The starting design is a 118-residue nanobody that rests on a mostly helical face of its target, a DUF3211 domain-containing protein from Sulfolobaceae, using all three CDR loops and part of its framework. All structures and binding effects here are computed, not measured, and may be mistaken.

Target sequence: MMVEEELLKPGEAQLKEMQPYIFDLIDQLNSILVQNEDLLTQNGLARRISVTLSIMTLHRYNPDIFMKEVWDDVLQILEELKKIPQVANQLNDLLADIEKLNELKKQSGI

Starting nanobody: ELQLVESGGGLVQAGGSLTVSCAASGRISDLLLMGWSRQAPGKERELVAVITDDGTTKYADTVKGRFTISRDNAKNTLYLQMNSLKPEDTAMYYCAANEKTIVVGVYWGQGTQVTVSG

Here is the predicted structure of the unmutated complex.
């Protein structure tokens, strides 16, 4: 019987490396939502961000599914956040996570 | 603290049907999102289905058209009706929920095993 948990397939090292950035991304986006709740509600984004954040959290331990199923929604939310001047200055750490995850996604071949 | 308890798993033949349930210790009408994930031996946990407080549902491509997520707010219970089951659906099925606040709070159950033979 092969013990799959001790063997990494091609690209799995990059997928495992994604996990801490996915956790930090969730924390950063949640912080932005909480700190700007009234403004994001006025801009019609708060519910969309809340739903996306919940789905991110449900998949936080599975980088392959996260990057295949959730990532496009995350990027769309980022683009909407950039349009709000009061929020745009708060995005540096979020952007750093996104850049790193995009790099790892490219390297993983997914 | 919200507690989730799955039930209804078991052994079923390929092509068969099974409903798994998730009983919540609190009001599920207060929850932003509930969902089902599954984990097969030696694989990562994967999303199967989610349902939001406004009734919107999302399904993994591998289960679309075969699985139906629903909830009963009066019974504080989430359901997953699984039809046309395949051996690749064999997994531990986990219920999950987030609260209606914007805070990220994920509650998980202990899981119920579904085994599809044949």
């Amino acid at each position: 019987m092969m013990v799959e948990e001790e063997l990494l397939k091609p690209g799995e090292a990059q997928l495992k490396e994604m996990q801490p950035y996915i956790f930090d991304l969730i924390d950063q986006l949640n912080s932005i939502l909480v700190q700007n709740e009234d403004l994001l509600t006025q801009n019609g984004l708060a519910r969309r961000i809340s739903v996306t954040l919940s789905i991110m959290t449900l998949h936080r331990y599975n980088p392959d599914i996260f990057m295949k199923e959730v990532w496009d929604d995350v990027l769309q939310i980022l683009e909407e956040l950039k349009k709000i001047p009061q929020v745009a200055n708060q995005l540096n750490d979020l952007l750093a996570d996104i850049e790193k995850l995009n790099e790892l996604k490219k390297q993983s071949g997914i | 603290e919200l507690q989730l308890v799955e039930s209804g798993g078991g052994l079923v033949q390929a092509g068969g049907s099974l409903t798994v349930s998730c009983a919540a210790s609190g009001r599920i009408s207060d929850l932003l999102l509930m969902g089902w994930s599954r984990q097969a031996p030696g694989k990562e946990r994967e999303l199967v289905a989610v349902i939001t407080d406004d009734g919107t549902t999302k399904y993994a491509d591998t289960v679309k058209g075969r699985f139906t997520i629903s909830r009963d707010n009066a019974k504080n219970t989430l359901y997953l009706q699984m039809n046309s089951l395949k051996p690749e659906d064999t997994a531990m099925y986990y219920c999950a929920a987030n609260e209606k606040t914007i805070v990220v709070g994920v509650y998980w159950g202990q899981g119920t095993q579904v085994t599809v033979s044949g």

Numbering is sequential along each chain and follows no antibody scheme. Target residues are always labelled as such; all others are the binder's.

In CDR1, L32 lies against target S50 and V51, and L33 against target S54, I55 and L58. In CDR2, D53 and D54 form salt bridges with target R47. In CDR3, N98 hydrogen-bonds to target S54, I102 meets target E37, and V106 meets target T57. Framework residues R45, E46, L47 and W108 reach target N62, I65, H59 and L58, respectively, while D61 sits near the like charge of target E69.

Each variant is built on, and compared with, the parent sequence, meaning the best design so far.

## Variant 1: V103→P

V103, in CDR3, only grazes target N30. V103→P is predicted to improve binding greatly. The proline settles against target S50 and L53, and its backbone hydrogen-bonds to target S54. Because proline's ring restricts the backbone, it probably holds the loop in a shape that fits this helix. This variant becomes the parent sequence.

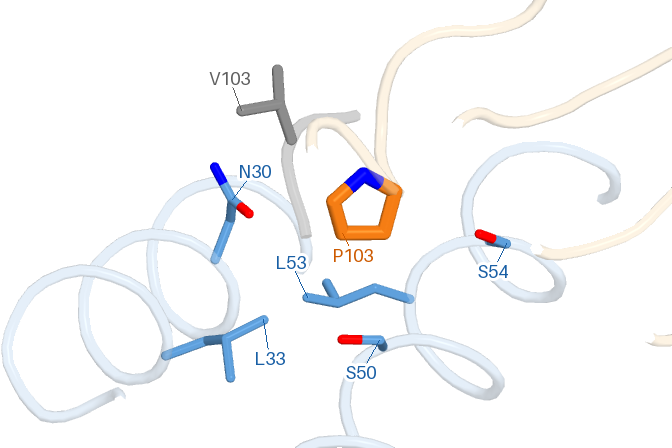
V103→P near target N30, S50, L53 and S54, with the old binder laid onto the new pose, the old side chain gray, the new one orange and target residues blue. The close-ups each come from a single predicted structure, whose polar contacts are dashed; only those that persist from model to model count as bonds in the text.

## Variant 2: N98→V

N98 touches and hydrogen-bonds to target S54. In a word, the prediction for N98→V is neutral. Valine keeps the packing without the hydrogen bond, which suggests that the bond is dispensable, although contacts also shift elsewhere. The parent sequence keeps N98.

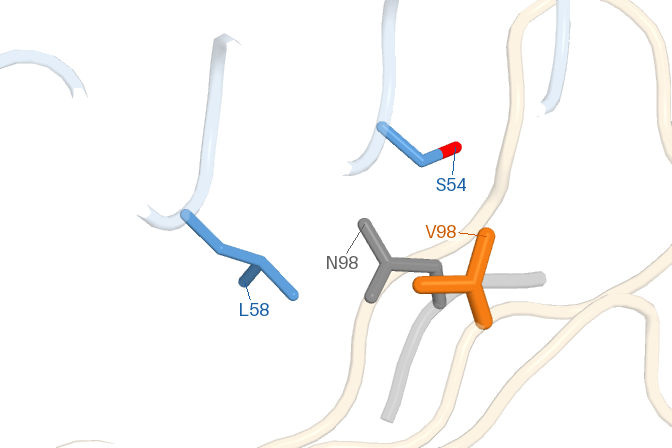
N98→V beside target S54 and L58.

## Variant 3: L33→Y

In the parent sequence, L33 rests on target S54. L33→Y, applied here, yields a much looser binder in the prediction. No reliable pose emerges, so any reason is tentative, but the aromatic ring may be too bulky for this space.

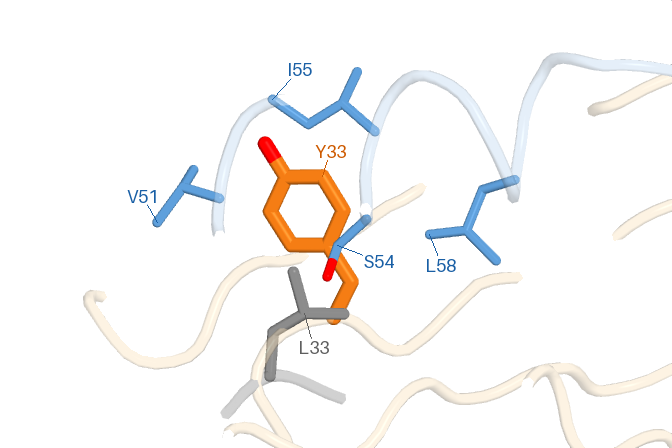
L33→Y among target V51, S54, I55 and L58.

## Variant 4: L33→F

L33→F replaces the same leucine on target S54 with a ring lacking tyrosine's hydroxyl. Modelling suggests it may render the binder far less potent at binding the target. The pose is again uncertain. Since both rings fare badly, size or shape is a likelier cause than the hydroxyl.

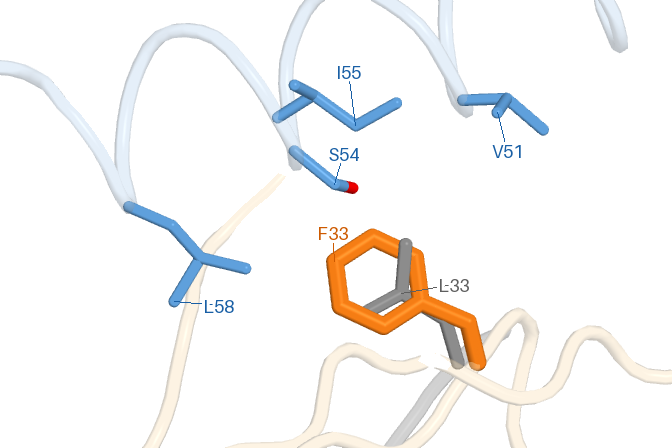
L33→F among target V51, S54, I55 and L58.

## Variant 5: L32→I and D54→E

L32 contacts target S50 and V51, and D54 pairs with target R47. Together, L32→I and D54→E are predicted to weaken binding sharply. Both new residues keep those contacts and also lean on target R47, while a salt bridge from K58 to target D73 disappears. Altered side-chain geometry may disturb the fit, but this variant cannot separate the substitutions.

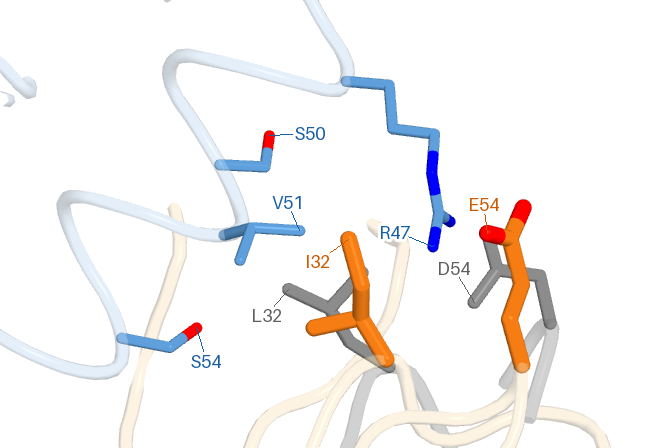
L32→I and D54→E with target R47, S50, V51 and S54.

## Variant 6: A96→L and N98→D

A96, in CDR3, scarcely reaches target L58, and N98 hydrogen-bonds to target S54. The one-word summary of A96→L with N98→D, as computed, is worse. L96 now presses on target L58 and D98 keeps the hydrogen bond, so the contacts do not explain the loss. Crowding or a partly buried charge could be responsible.

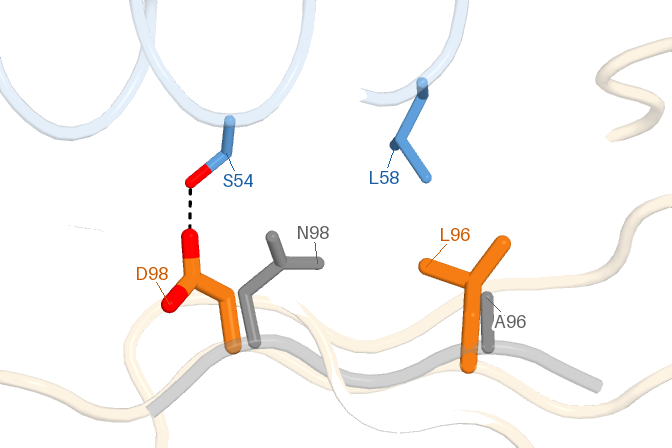
A96→L and N98→D beside target S54 and L58.

## Variant 7: N98→L and P103→V

N98 and P103 both hydrogen-bond to target S54, and the proline also lies on target S50 and L53. Applying N98→L and P103→V yields what is expected to be a far looser binder. L98 touches target S54 and L58, but V103 makes no lasting contact. Given variant 1, losing the proline is the likely cause, though N98→L is not tested alone.

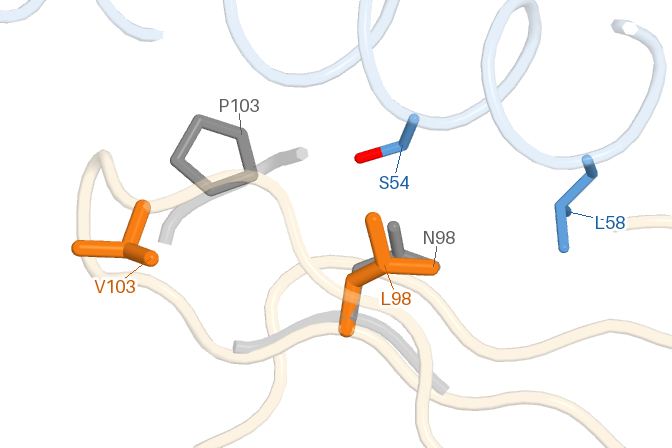
N98→L and P103→V near target S54 and L58, with the old binder laid onto the new pose.

## Variant 8: P103→L

P103→L changes only the proline that meets target S50, L53 and S54. By prediction, it may leave the binder much less potent at binding than the parent sequence. The complex cannot be placed with confidence. A larger hydrophobic side chain apparently cannot replace proline's hold on the backbone.

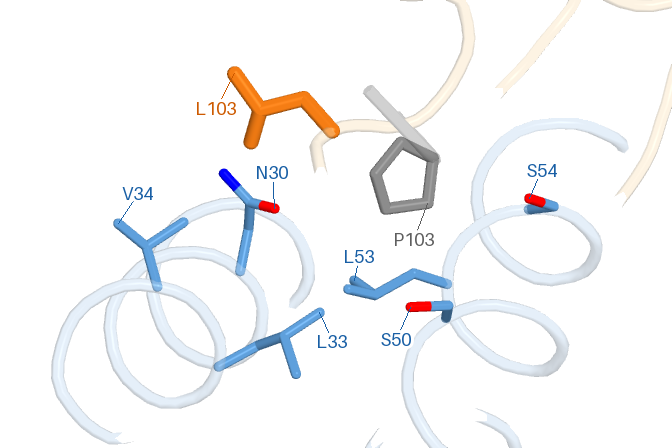
P103→L with target N30, S50, L53 and S54.

## Variant 9: D53→Q

D53 forms a salt bridge with target R47. D53→Q weakens predicted binding. Glutamine still hydrogen-bonds to the arginine but carries no charge, and neighbouring D54 loses its own salt bridge. The adjacent aspartates probably cooperate to hold target R47 in place.

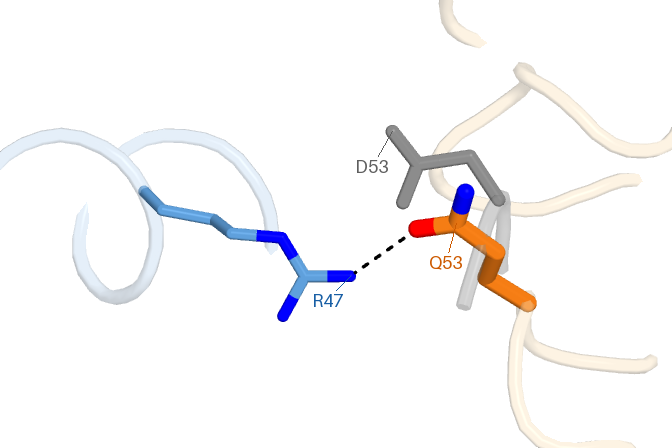
D53→Q beside target R47.

## Variant 10: L32→I

L32→I now stands alone, altering the leucine on target S50 and V51. Summed up briefly, the computed result is much worse. Isoleucine retains only target V51, and the backbone of R45 loses its hydrogen bond to target N62. The two side chains are isomers, so branching nearer the backbone seems to fit poorly. This substitution could account for variant 5.

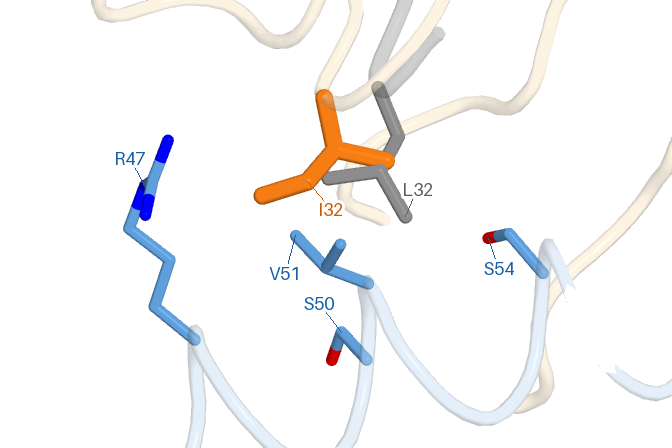
L32→I with target R47, S50, V51 and S54.

## Variant 11: L32→W

L32→W puts a large ring where leucine meets target S50 and V51. In this nanobody, it is predicted to yield a looser binder. Tryptophan keeps those partners and adds target R47, so the contacts alone give no explanation. It may cover the site at the cost of some strain.

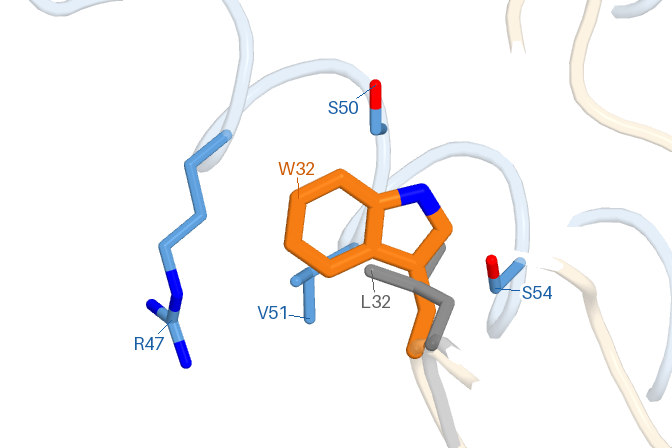
L32→W with target R47, S50, V51 and S54.

## Variant 12: D53→N

D53→N removes the charge facing target R47 while nearly preserving shape. The calculation indicates it may make the binder far less potent at engaging the target. A hydrogen bond replaces the salt bridge, and D54 and K58 lose their pairings with target R47 and D73, respectively. Both neutral amides fall short of aspartate, which points to charge as the important property.

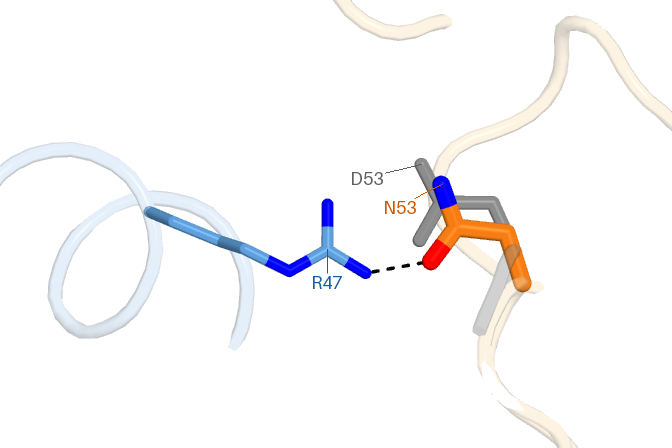
D53→N beside target R47.

## Variant 13: V104→L

V104, in CDR3, nestles against target I26, N30 and L53. V104→L is expected to weaken binding. Leucine touches the same residues, while N98 loses its hydrogen bond to target S54. That bond seems dispensable in variant 2, so its loss may simply signal that the longer side chain displaces the loop.

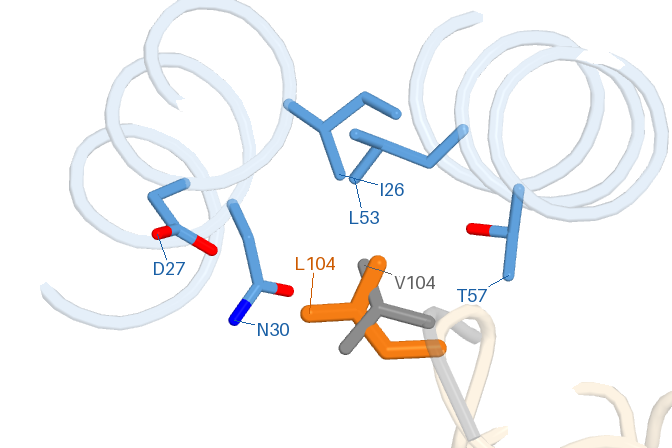
V104→L among target I26, N30 and L53.

## Variant 14: N98→F

N98→F exchanges the amide bonded to target S54 for an aromatic ring. In a word, the modelled outcome is better. Phenylalanine spreads across target S54, T57 and L58; elsewhere V50 gains target I55 and K58 loses its salt bridge. The ring probably buries surface that the smaller valine cannot reach. F98 joins P103 in the parent sequence.

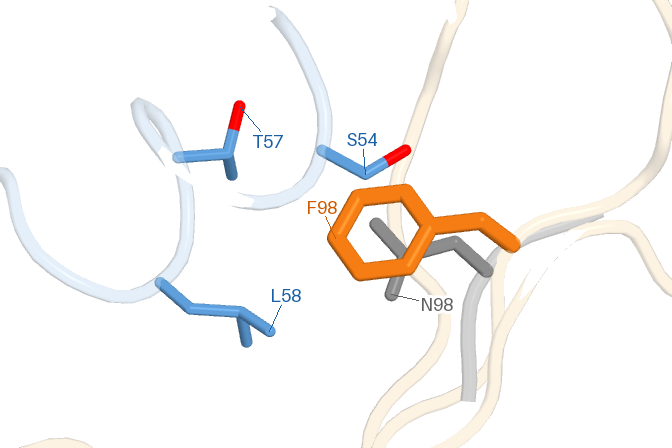
N98→F with target S54, T57 and L58.

## Variant 15: L32→V

L32→V shortens the side chain lying on target S50 and V51. Applied to the new parent sequence, it yields a far looser predicted binder. There is no dependable pose to inspect, but valine branches early like isoleucine and may share its poor fit.

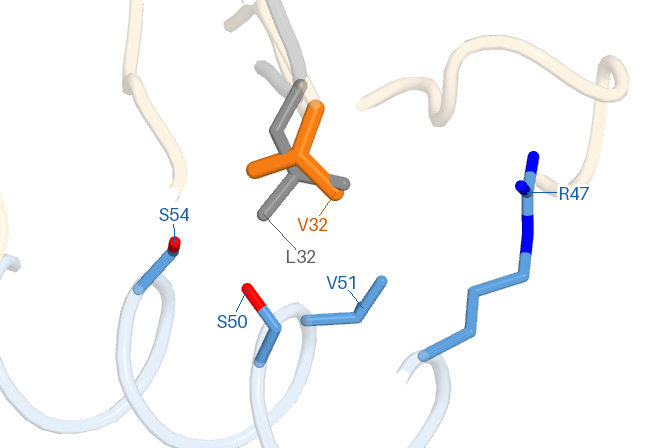
L32→V with target R47, S50, V51 and S54.

## Variant 16: D54→W and P103→L

D54 pairs with target R47, and in this parent sequence P103 lies against target N30 and V34. As modelled, D54→W with P103→L may render the binder much less potent at binding. No trustworthy pose results. P103→L is already very damaging alone in variant 8, so little can be inferred about the tryptophan.

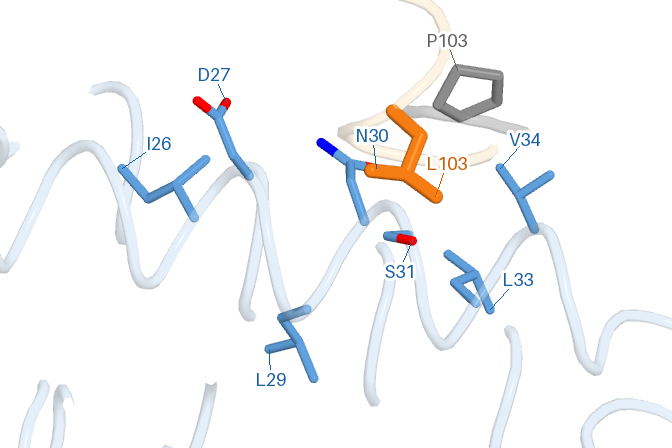
P103→L near target N30, L33 and V34, with the variant laid onto the earlier design's pose.

## Variant 17: K58→R and I102→N

K58, in CDR2, just brushes target E69, while I102, in CDR3, contacts target L33, V34 and E37. K58→R with I102→N greatly improves predicted binding. Arginine lies along target I55, hydrogen-bonds to the backbone of target E69 and forms a salt bridge with target D73. N102 has no stable contact, while P103 returns to target S50 and T52 gains target V51.

The gain could come from arginine's reach, from CDR3 resettling once I102 is gone, or from both. Both substitutions enter the parent sequence.

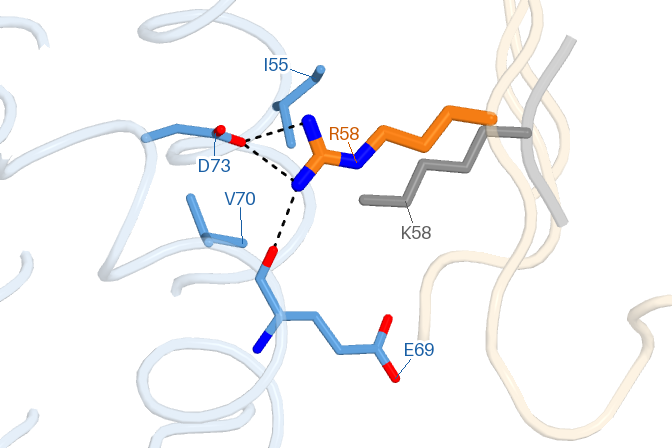
K58→R with target I55, E69, V70 and D73.

## Variant 18: R58→Y

R58→Y replaces the arginine that engages target I55, E69 and D73. The word for its predicted effect is neutral. Tyrosine keeps the contact with target I55 but neither polar interaction. Packing may therefore matter more than charge here, or the ring may compensate for the lost bonds. The parent sequence keeps R58.

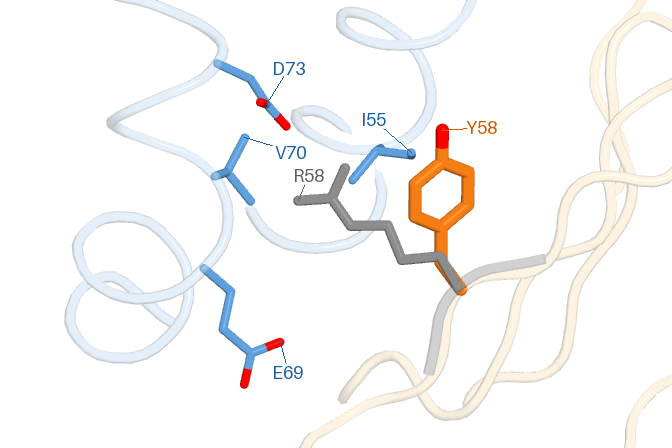
R58→Y with target I55, E69, V70 and D73.

## Variant 19: P103→Q

P103 rests on target S50 and L53, with its backbone hydrogen-bonded to target S54. P103→Q is computed to yield a looser binder. Glutamine preserves all of this, touches target L33 and hydrogen-bonds to target N30, so lost contacts are not the explanation. As with valine and leucine, the likely cost is a more flexible loop.

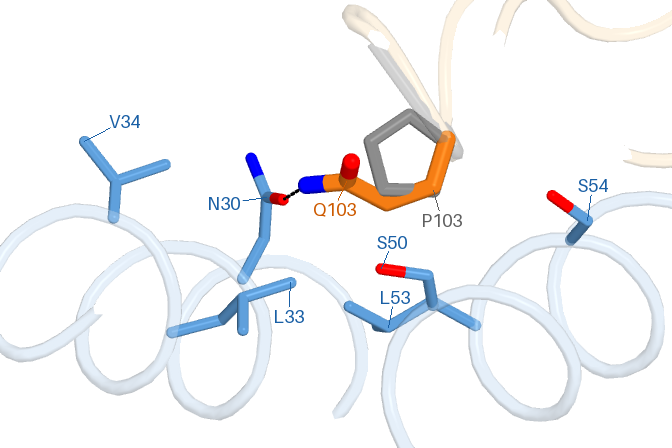
P103→Q with target N30, L33, S50, L53 and S54.

## What this target wants

The best design overall is variant 17, which carries K58→R, N98→F, I102→N and V103→P. It is predicted to bind far better than the start, and its interface is modelled with confidence.

Final sequence: ELQLVESGGGLVQAGGSLTVSCAASGRISDLLLMGWSRQAPGKERELVAVITDDGTTRYADTVKGRFTISRDNAKNTLYLQMNSLKPEDTAMYYCAAFEKTNPVGVYWGQGTQVTVSG

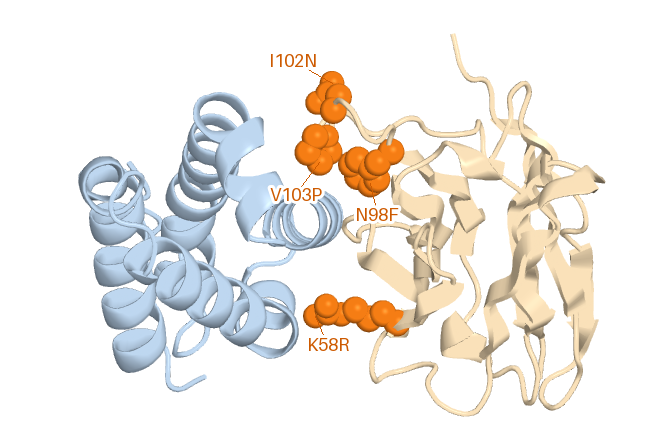
The whole final complex, with the target pale blue, the binder pale orange and side chains that differ from the start as orange spheres.

The predictions favor well-fitted hydrophobic side chains along the target helix from S50 to L58. In CDR3, that means proline at 103, a broad phenylalanine at 98 and a compact valine at 104. In CDR1, leucine outranks every alternative tried at both 32 and 33. Framework L47 and W108 also cover target L58, though neither is varied.

In CDR2, the predictions favor a negative charge at 53 facing target R47. Aspartate at 54 shares that partner but is never changed alone. Position 58 accepts arginine or tyrosine, both of which reach target I55. Position 102 seems not to need a hydrophobic contact, at least alongside R58.

The substitutions to avoid, by these predictions, are aromatic rings at 33, isoleucine, valine or tryptophan at 32, neutral amides at 53, leucine at 104 and replacements for proline at 103. Several of these add contacts and still fare worse, so shape, charge and backbone restraint appear to be better guides than contact alone.